# Mutations at the interface of a minibinder and a Flavobacterium fasciclin domain

A loop lysine, surrounded in the starting model by acidic, polar and nonpolar binder side chains, was the most distinctive residue of the binding site. The target was a fasciclin domain-containing protein from an unclassified Flavobacterium, and the binder was a helical minibinder of 84 residues. All structures and binding effects described here were computed, not measured.

Target sequence: MKPTYSFFATVCLSLFLATTTYAQKQNVLAGAAADQNTSEFAAKAREAGLAHLLSGKGSFTIFAPTNSHFNAGSAKGDALRSMVSYYIVPGKIDSAVLARDIEDGSGRAIYTSLEGGKLWAMKEGNRFVIKDEKGNTVTIKEADHYMSNGVIHQLDGVALQQ

Starting binder sequence: SKEDIYERFEPVIDRIKEFDPENAEFYQGILDYFRFLVDKGNPKAMLVTQQFLMQVLKDDGDTEENRRAIAETAEAAREAAEYI

Computed backbone of the complex, before any changes:
């Protein structure tokens, strides 16, 4: 019997892969910033002063608008914070949780955003739809972008309004 | 007044920071969030912030610091309800 280089290489590779995988998981704000589709939203969330909150304890869900449909305009201070925080819900609400909550709510789930306003989730065929307080509806285009402290769902369509 | 509302919640956060100083930036974020809700005129700013903080701490895990922070937050919520 002899120890082989294959055994030591496997152990070292496993440790390297585990370390690399662990180091790649970012929080929800960093994940949104790193994605070319949501980088504008993430930049405005940082400008609004949300970084400490979104990098701390607990978990969050971001219903992230794409850059092509997100325009903060000249909004600053509290107006910017209101605009950005409406897209964020406390808790890890992945697609499985969305589906369960919609079923339990007889076809719709209700969430309170960090802004304090409501968002409604529904199913449209095999897709999830988010409705805002102005009655706009937006489809979740890419769901379940898992991050270290939650999940990002990328939206397709108009900006959410409270 | 806004100053009275701030004075009710800020000491709670300050006490939590004393026994959980490694998370002081997070707790400052909670205080900033509270002030944001007050400044936009949310009449339930205290209740909303306290419920949010307690949910986050429960989701974070069962640690001595989290249990103490939940207890501090719940005590402040009961005191606020008594003044209504």
């Amino acid at each position: 019997m002899k120890p082989t280089y294959s055994f030591f290489a496997t152990v070292c590779l496993s440790l390297f892969l585990a370390t690399t995988t662990y180091a790649q998981k970012q929080n929800v704000l960093a994940g949104a910033a790193a994605d070319q589709n949501t980088s504008e939203f993430a930049a405005k969330a940082r400008e609004a002063g949300l970084a400490h909150l979104l990098s701390g304890k607990g978990s969050f869900t971001i219903f992230a608008p794409t850059n092509s449909h997100f325009n903060a305009g000249s909004a600053k201070g509290d107006a910017l914070r209101s605009m950005v925080s409406y897209y964020i819900v406390p808790g890890k609400i992945d697609s499985a949780v969305l589906a369960r909550d919609i079923e339990d709510g007889s076809g719709r789930a209700i969430y309170t955003s960090l802004e304090g306003g409501k968002l409604w989730a529904m199913k449209e065929g095999n897709r999830f739809v988010i409705k805002d307080e102005k009655g706009n509806t937006v489809t979740i285009k890419e769901a379940d972008h898992y991050m270290s402290n939650g999940v990002i769902h990328q939206l397709d369509g108009v900006a959410l309004q409270q | 007044s806004k100053e009275d509302i701030y004075e009710r919640f800020e000491p709670v956060i300050d006490r939590i920071k004393e026994f959980d100083p490694e998370n002081a930036e997070f707790y400052q974020g909670i205080l900033d969030y509270f002030r944001f809700l007050v400044d936009k005129g949310n009449p339930k700013a205290m209740l909303v912030t306290q419920q949010f903080l307690m949910q986050v701490l429960k989701d974070d895990g069962d640690t001595e610091e989290n249990r103490r922070a939940i207890a501090e937050t719940a005590e402040a919520a009961r005191e606020a309800a008594e003044y209504i």

The lysine, target K57, initially formed salt bridges with binder D20 and D60, donated a hydrogen bond to binder N66 and lay against binder N23, F26, Y27 and V56. Binder I30, Y33 and F52 covered a nonpolar patch formed by target L53, F60, P90 and L114. Farther along helix 2, binder F36 rested on target R81 and S82, and binder K40 paired with target E115. Each variant was made from, and compared with, the best design so far, called the template. All mutations were in the binder.

## The K57 loop and the flanks of the site

The interaction made by the F26A, D39Y and Q55E variant was predicted to lose much of the template's strength. In the template, F26 lay against target G56 and K57, while D39 only grazed target D78 and Q55 grazed target P90 and G91. The variant could not be placed reliably on the target. Loss of the aromatic ring was a plausible cause, but its effect could not be separated from those of the other mutations.

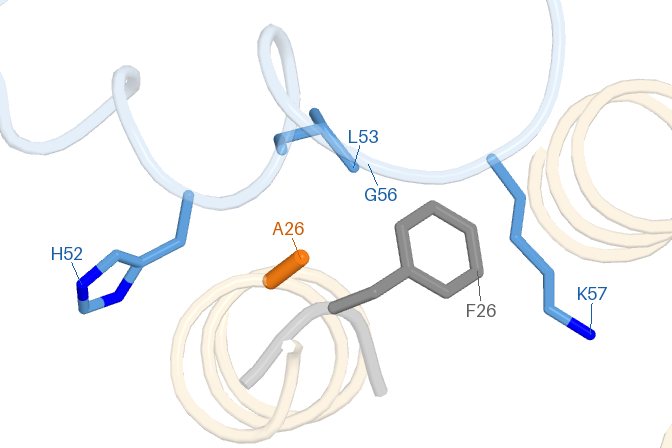
F26A laid onto the template's pose, with the old side chain in gray, the new one in orange and target H52, L53, G56 and K57 in blue. In every panel, a dashed line is a polar contact in that particular model; only those that persist from model to model count as bonds in the text.

What L57E produced in the model was far weaker binding. Binder L57, in helix 3, had made only marginal contact with target K57, and the variant had no dependable binding pose. Although glutamate can pair with lysine, the leucine may have been needed to support the binder's own helical packing.

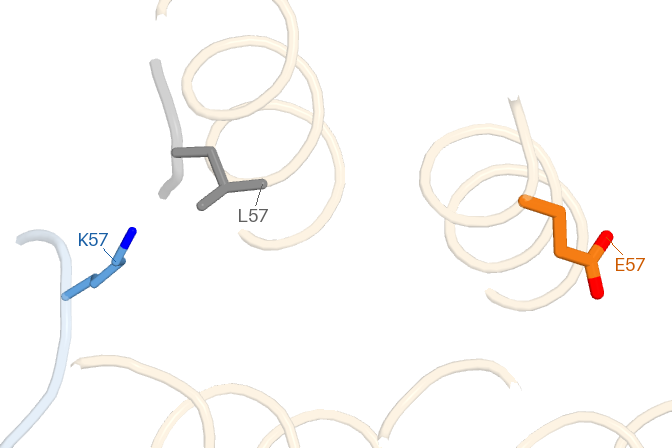
L57E laid onto the template's pose, beside target K57.

With F36K, L37K and D60W included, the binder was expected to underperform the template by a wide margin. F36 had rested on target R81 and S82, L37 had skimmed target L114 and E115, and D60 had formed a salt bridge with target K57. No convincing complex emerged. Positive charge near target R81, loss of the leucine or bulk beside target K57 could each have contributed.

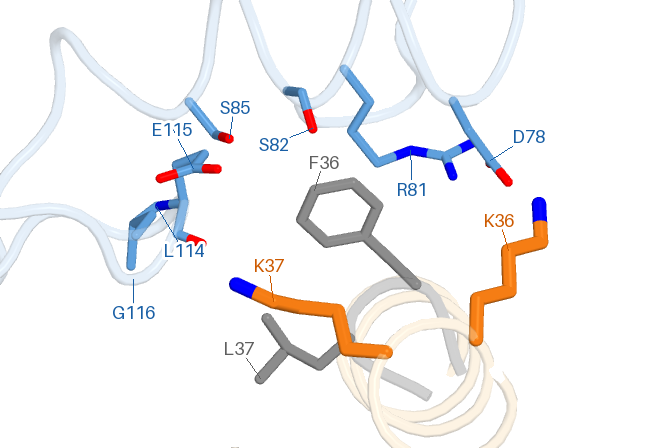
F36K and L37K laid onto the template's pose, with target D78, R81, S82, S85, L114, E115 and G116.

Modelling E25L suggested better binding to the target. The glutamate in helix 2 had scarcely reached target H52, whereas the leucine packed against it, and neighbouring binder F26 gained contact with target L53. A nonpolar side chain probably covered the histidine ring better than a carboxylate, which prefers to stay hydrated. E25L was carried forward.

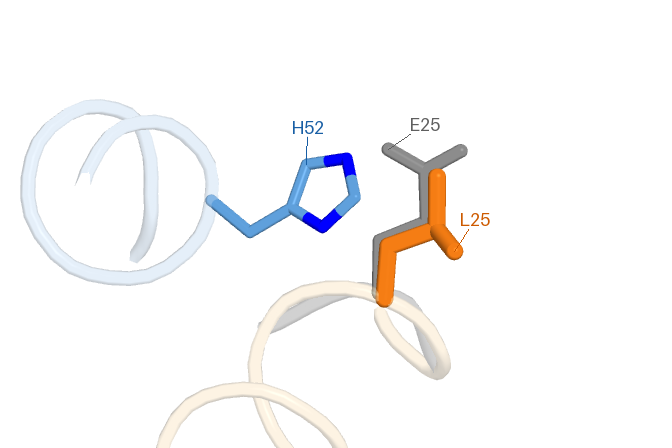
E25L beside target H52.

The D60Y variant's predicted affinity for the target decreased sharply. The aspartate had both packed against target K57 and paired with its charge, and with tyrosine the binder's position became uncertain. The charge pair was necessarily lost, but the large ring may also have fitted poorly among the side chains crowded around the lysine. The template was kept.

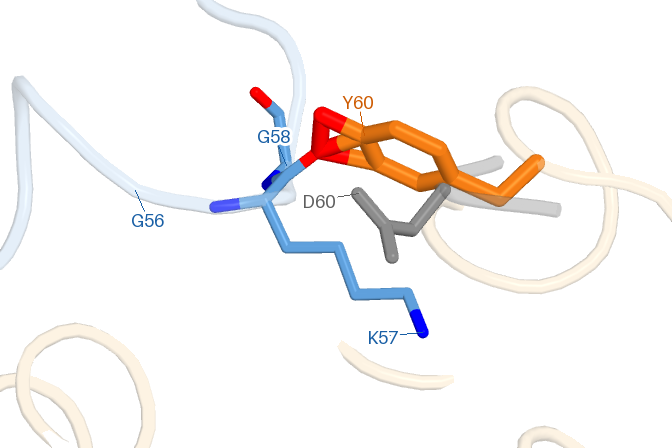
D60Y with target G56, K57 and G58.

## The nonpolar patch and its rim

The computed verdict on F26D, Y33R and F52W was greatly reduced binding. In the template, F26 lay on target L53, G56 and K57, and F52 covered target L53, F60, P90 and L114. Binder Y33 touched target S85 and L114 and hydrogen-bonded to the backbone of L114 and E115. The variant gave no trustworthy pose. It put charges in place of two aromatic rings and enlarged another, so no single mutation could be blamed.

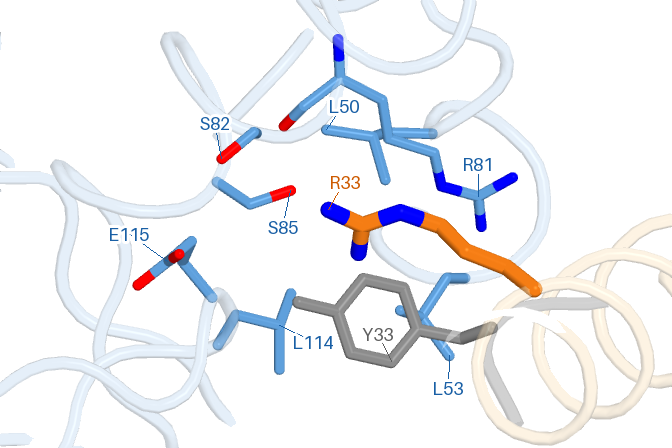
Y33R laid onto the template's pose, with target L50, L53, R81, S82, S85, L114 and E115.

The interaction made by the D32E variant was predicted to keep roughly the strength of the template. The aspartate had only brushed target R81, and the longer glutamate brushed target G49 and R81 without forming a salt bridge. The position appeared too peripheral for the extra reach to matter, and the mutation was not retained.

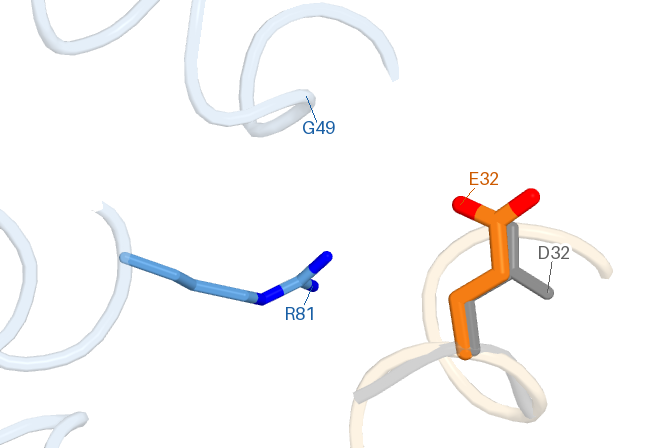
D32E near target G49 and R81.

What F52V produced was much tighter predicted binding. The phenylalanine in helix 3 had contacted target L53, F60, P90 and L114, of which the valine kept F60 and P90. Elsewhere, binder Y33 gained contact with target L53, binder N42 hydrogen-bonded to the backbone of target E115, and binder K44 reached target G116. The binder gave up the Y27 hydrogen bond to target K57, the I30 contact with target L53 and the K40 salt bridge with target E115. The smaller side chain may have let the helices settle more favorably on the patch. This variant became the template.

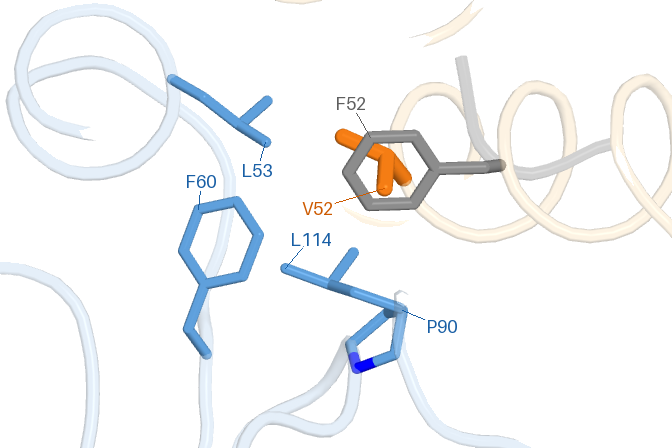
F52V with target L53, F60, P90 and L114.

With L37E included, the binder was expected to fall far short of the template. Both leucine and glutamate made only glancing contact with target L114 and E115. However, binder Y33 lost its packing on target L50 and R81 and its hydrogen bond to target S85. A new contact between binder K44 and target T112, and a salt bridge between binder D60 and target K57, did not compensate. A carboxylate beside a nonpolar leucine and another glutamate may have unsettled helix 2, and L37 was retained.

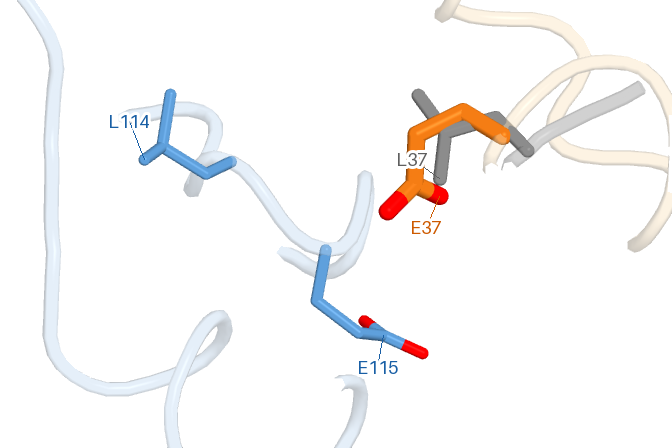
L37E beside target L114 and E115.

Modelling Y33F pointed to better binding. The phenylalanine kept the ring's contacts with target L50, L53, R81, S85 and L114, but lacked the hydrogen bonds to S85 and the L114 backbone. Binder L37 also gained packing on target E115. In this largely nonpolar pocket, the hydrogen bonds may not have repaid the cost of removing the hydroxyl from water. Y33F joined E25L and F52V in the template.

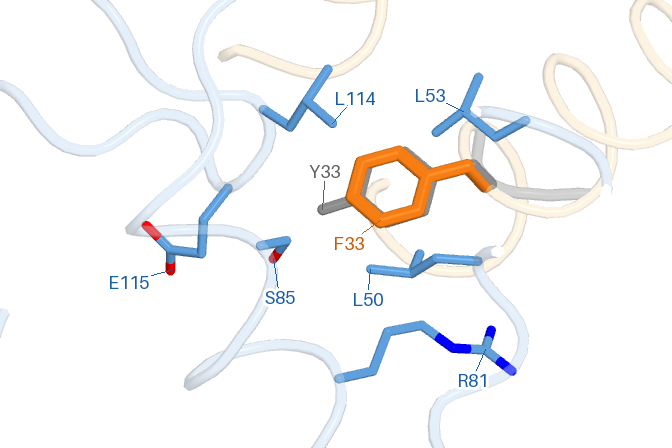
Y33F among target L50, L53, R81, S85, L114 and E115.

The A45G variant's computed affinity was essentially maintained. The alanine in helix 3 had no persistent target contact, and the glycine came only loosely within reach of target L114, E115 and G116. Gains elsewhere, including binder I30 on target L53 and binder V48 on target P90, were apparently offset by losses such as binder F26 on target F60. The template was unchanged.

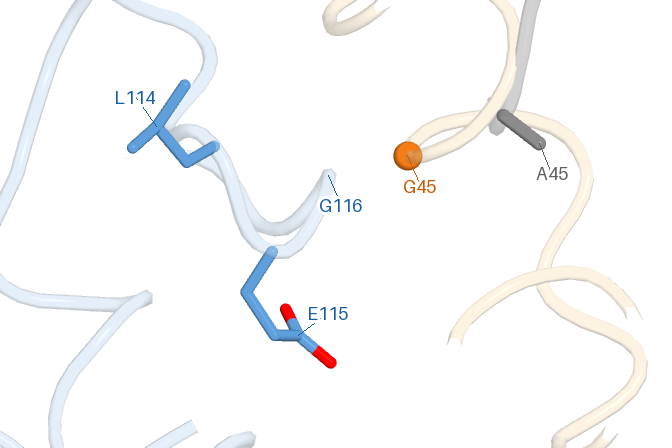
A45G near target L114, E115 and G116.

The predicted verdict on the reversion V52F was strongly reduced binding. The ring kept the valine's contacts with target F60 and P90 and again reached target L53. Binder Y27 and D60 regained polar bonds to target K57, but binder F26, Q51 and Q55 lost contact with target F60, P90 and G58, respectively. Consistent with the earlier F52V result, the larger residue seemed to impose a poorer seating in this background, and valine stayed.

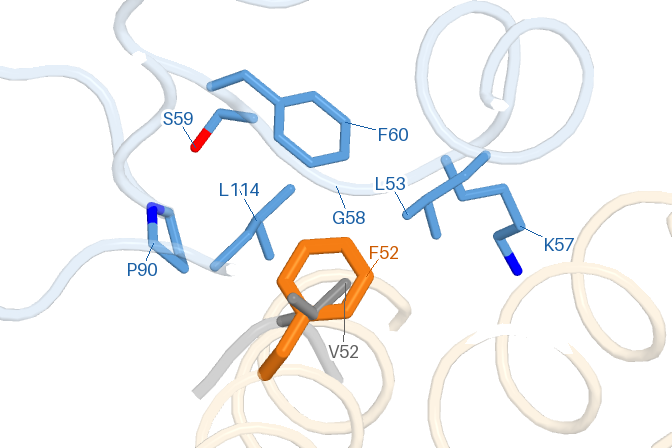
V52F with target L53, K57, G58, S59, F60, P90 and L114.

## Along binder helices 2 and 3

The interaction made by the F26D, F36M and N42Q variant was computed to be far weaker than the template's. F26 had lain against target K57 and F60, F36 had covered target D78, R81 and S82, and N42 had hydrogen-bonded to the backbone of target E115. The variant's binding mode could not be resolved. Like the earlier replacements of F26, this one came with other mutations, so a need for that ring remained an inference.

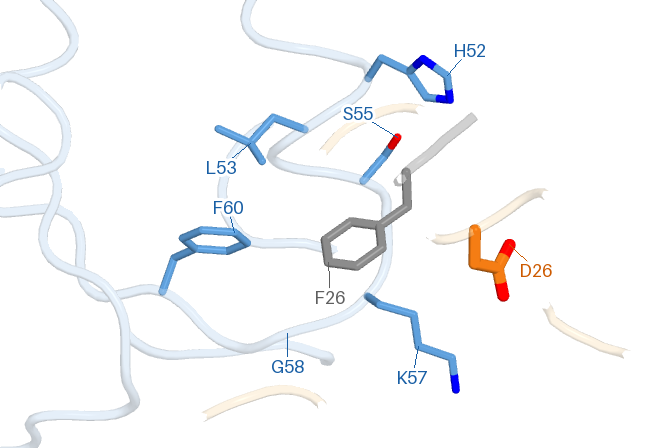
F26D with target H52, L53, S55, K57, G58 and F60.

What K40N produced in the model was practically unaltered binding. The lysine, no longer paired with target E115, had only skirted target D78 and S82. The asparagine packed against target D78 and hydrogen-bonded to it, while binder L37 lost its packing on target E115. A hydrogen bond at this edge probably offered little over one to water, and the mutation was not adopted.

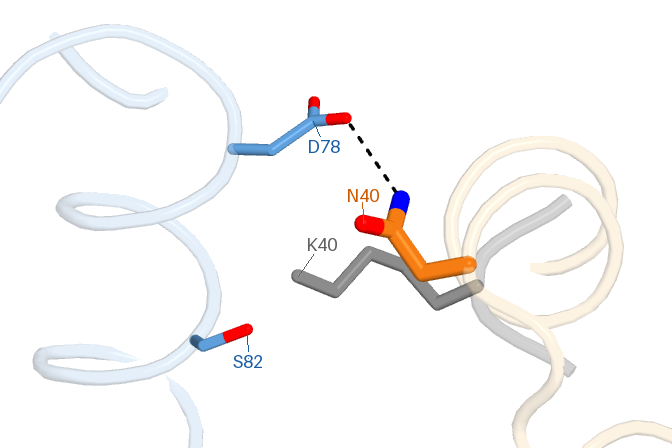
K40N beside target D78 and S82.

With G29A, Q50L and V52F included, the binder was predicted to outbind the template. G29 had hardly touched target H52 and L53, whereas the alanine packed on both. Neither glutamine nor leucine at binder position 50 made lasting target contact. The restored F52 kept target F60 and P90 and added G58, this time without packing on target L53. Binder F26, Y27 and A45 gained contacts with target G56, K57 and E115, respectively, while binder F26, F33 and L37 lost those with target F60, L53 and E115.

Because V52F alone had been strongly unfavorable in the same template, one or both accompanying mutations evidently made the difference. Alanine may have filled a small gap and steadied helix 2, and the leucine may have altered packing within the binder, but neither was tested alone. All three mutations were carried forward.

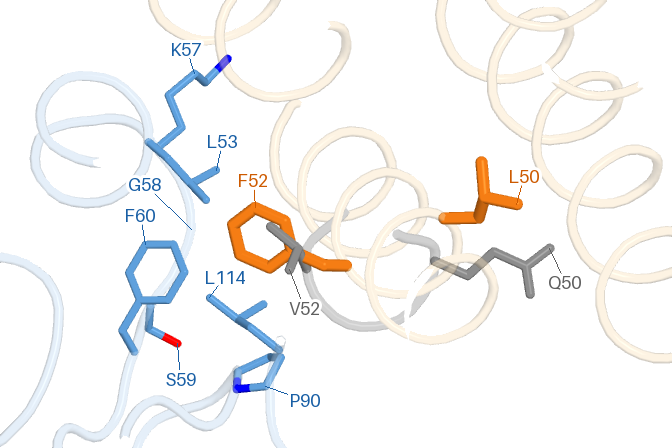
V52F and Q50L with target L53, K57, G58, S59, F60, P90 and L114.

Modelling V48T suggested little change in binding. The valine in helix 3 had contacted target P90, T112 and L114, while the similarly shaped threonine kept only P90. The lost contacts apparently contributed little, and the added hydroxyl found no partner on the target. Valine remained in the template.

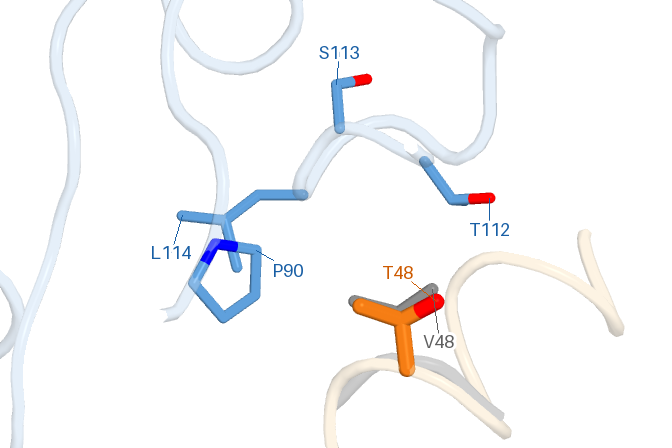
V48T with target P90, T112, S113 and L114.

The D60Q variant's predicted affinity stayed about level. Glutamine replaced the salt bridge to target K57 with a hydrogen bond and packing, and binder Y27 lost its hydrogen bond to the same lysine. Negative charge therefore seemed dispensable here, which suggested that size or shape had been the greater problem with D60Y, although the templates differed. The aspartate was kept.

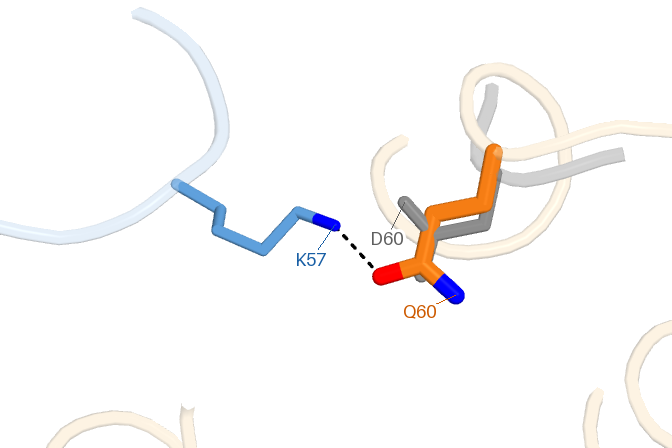
D60Q beside target K57.

## The complete interface

The best design was the G29A, Q50L and V52F variant. It differed from the start by E25L, G29A, Y33F and Q50L, since position 52 had returned to phenylalanine. It was predicted to bind far better than the starting design, and its interface was modelled with confidence.

Final binder sequence: SKEDIYERFEPVIDRIKEFDPENALFYQAILDFFRFLVDKGNPKAMLVTLQFLMQVLKDDGDTEENRRAIAETAEAAREAAEYI

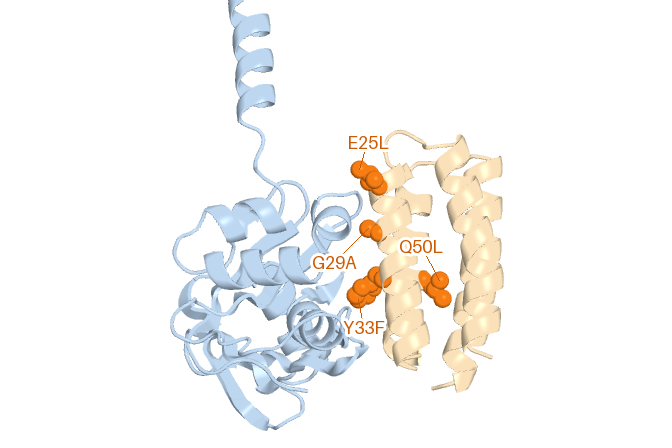
The final complex, with the target in pale blue, the binder in pale orange and the side chains that differ from the start as orange spheres.

The predictions favored close nonpolar packing from helix 2: leucine at binder position 25 against target H52, and phenylalanine over tyrosine at position 33 among target L50, R81, S85 and L114. Alanine at position 29, over target H52 and L53, belonged to a favorable combination. Binder F26 and F36 covered the target's K57 loop and its R81 and S82 surface, respectively, and every variant lacking either ring fared much worse, though always with other mutations present. Binder position 52 called for a nonpolar residue on target F60 and P90, sized to its context, with valine strongly preferred before G29A and Q50L were added and phenylalanine accommodated alongside them.

Around target K57, the favored arrangement kept binder D20, Y27 and V56, with a nonaromatic polar partner, aspartate or glutamine, at position 60. The mutations tried at binder positions 32, 40, 45 and 48 made little difference. The changes most clearly disfavored by the predictions were a bulky aromatic at binder position 60 and glutamate in place of binder L37 or L57, even though those leucines made little contact with the target.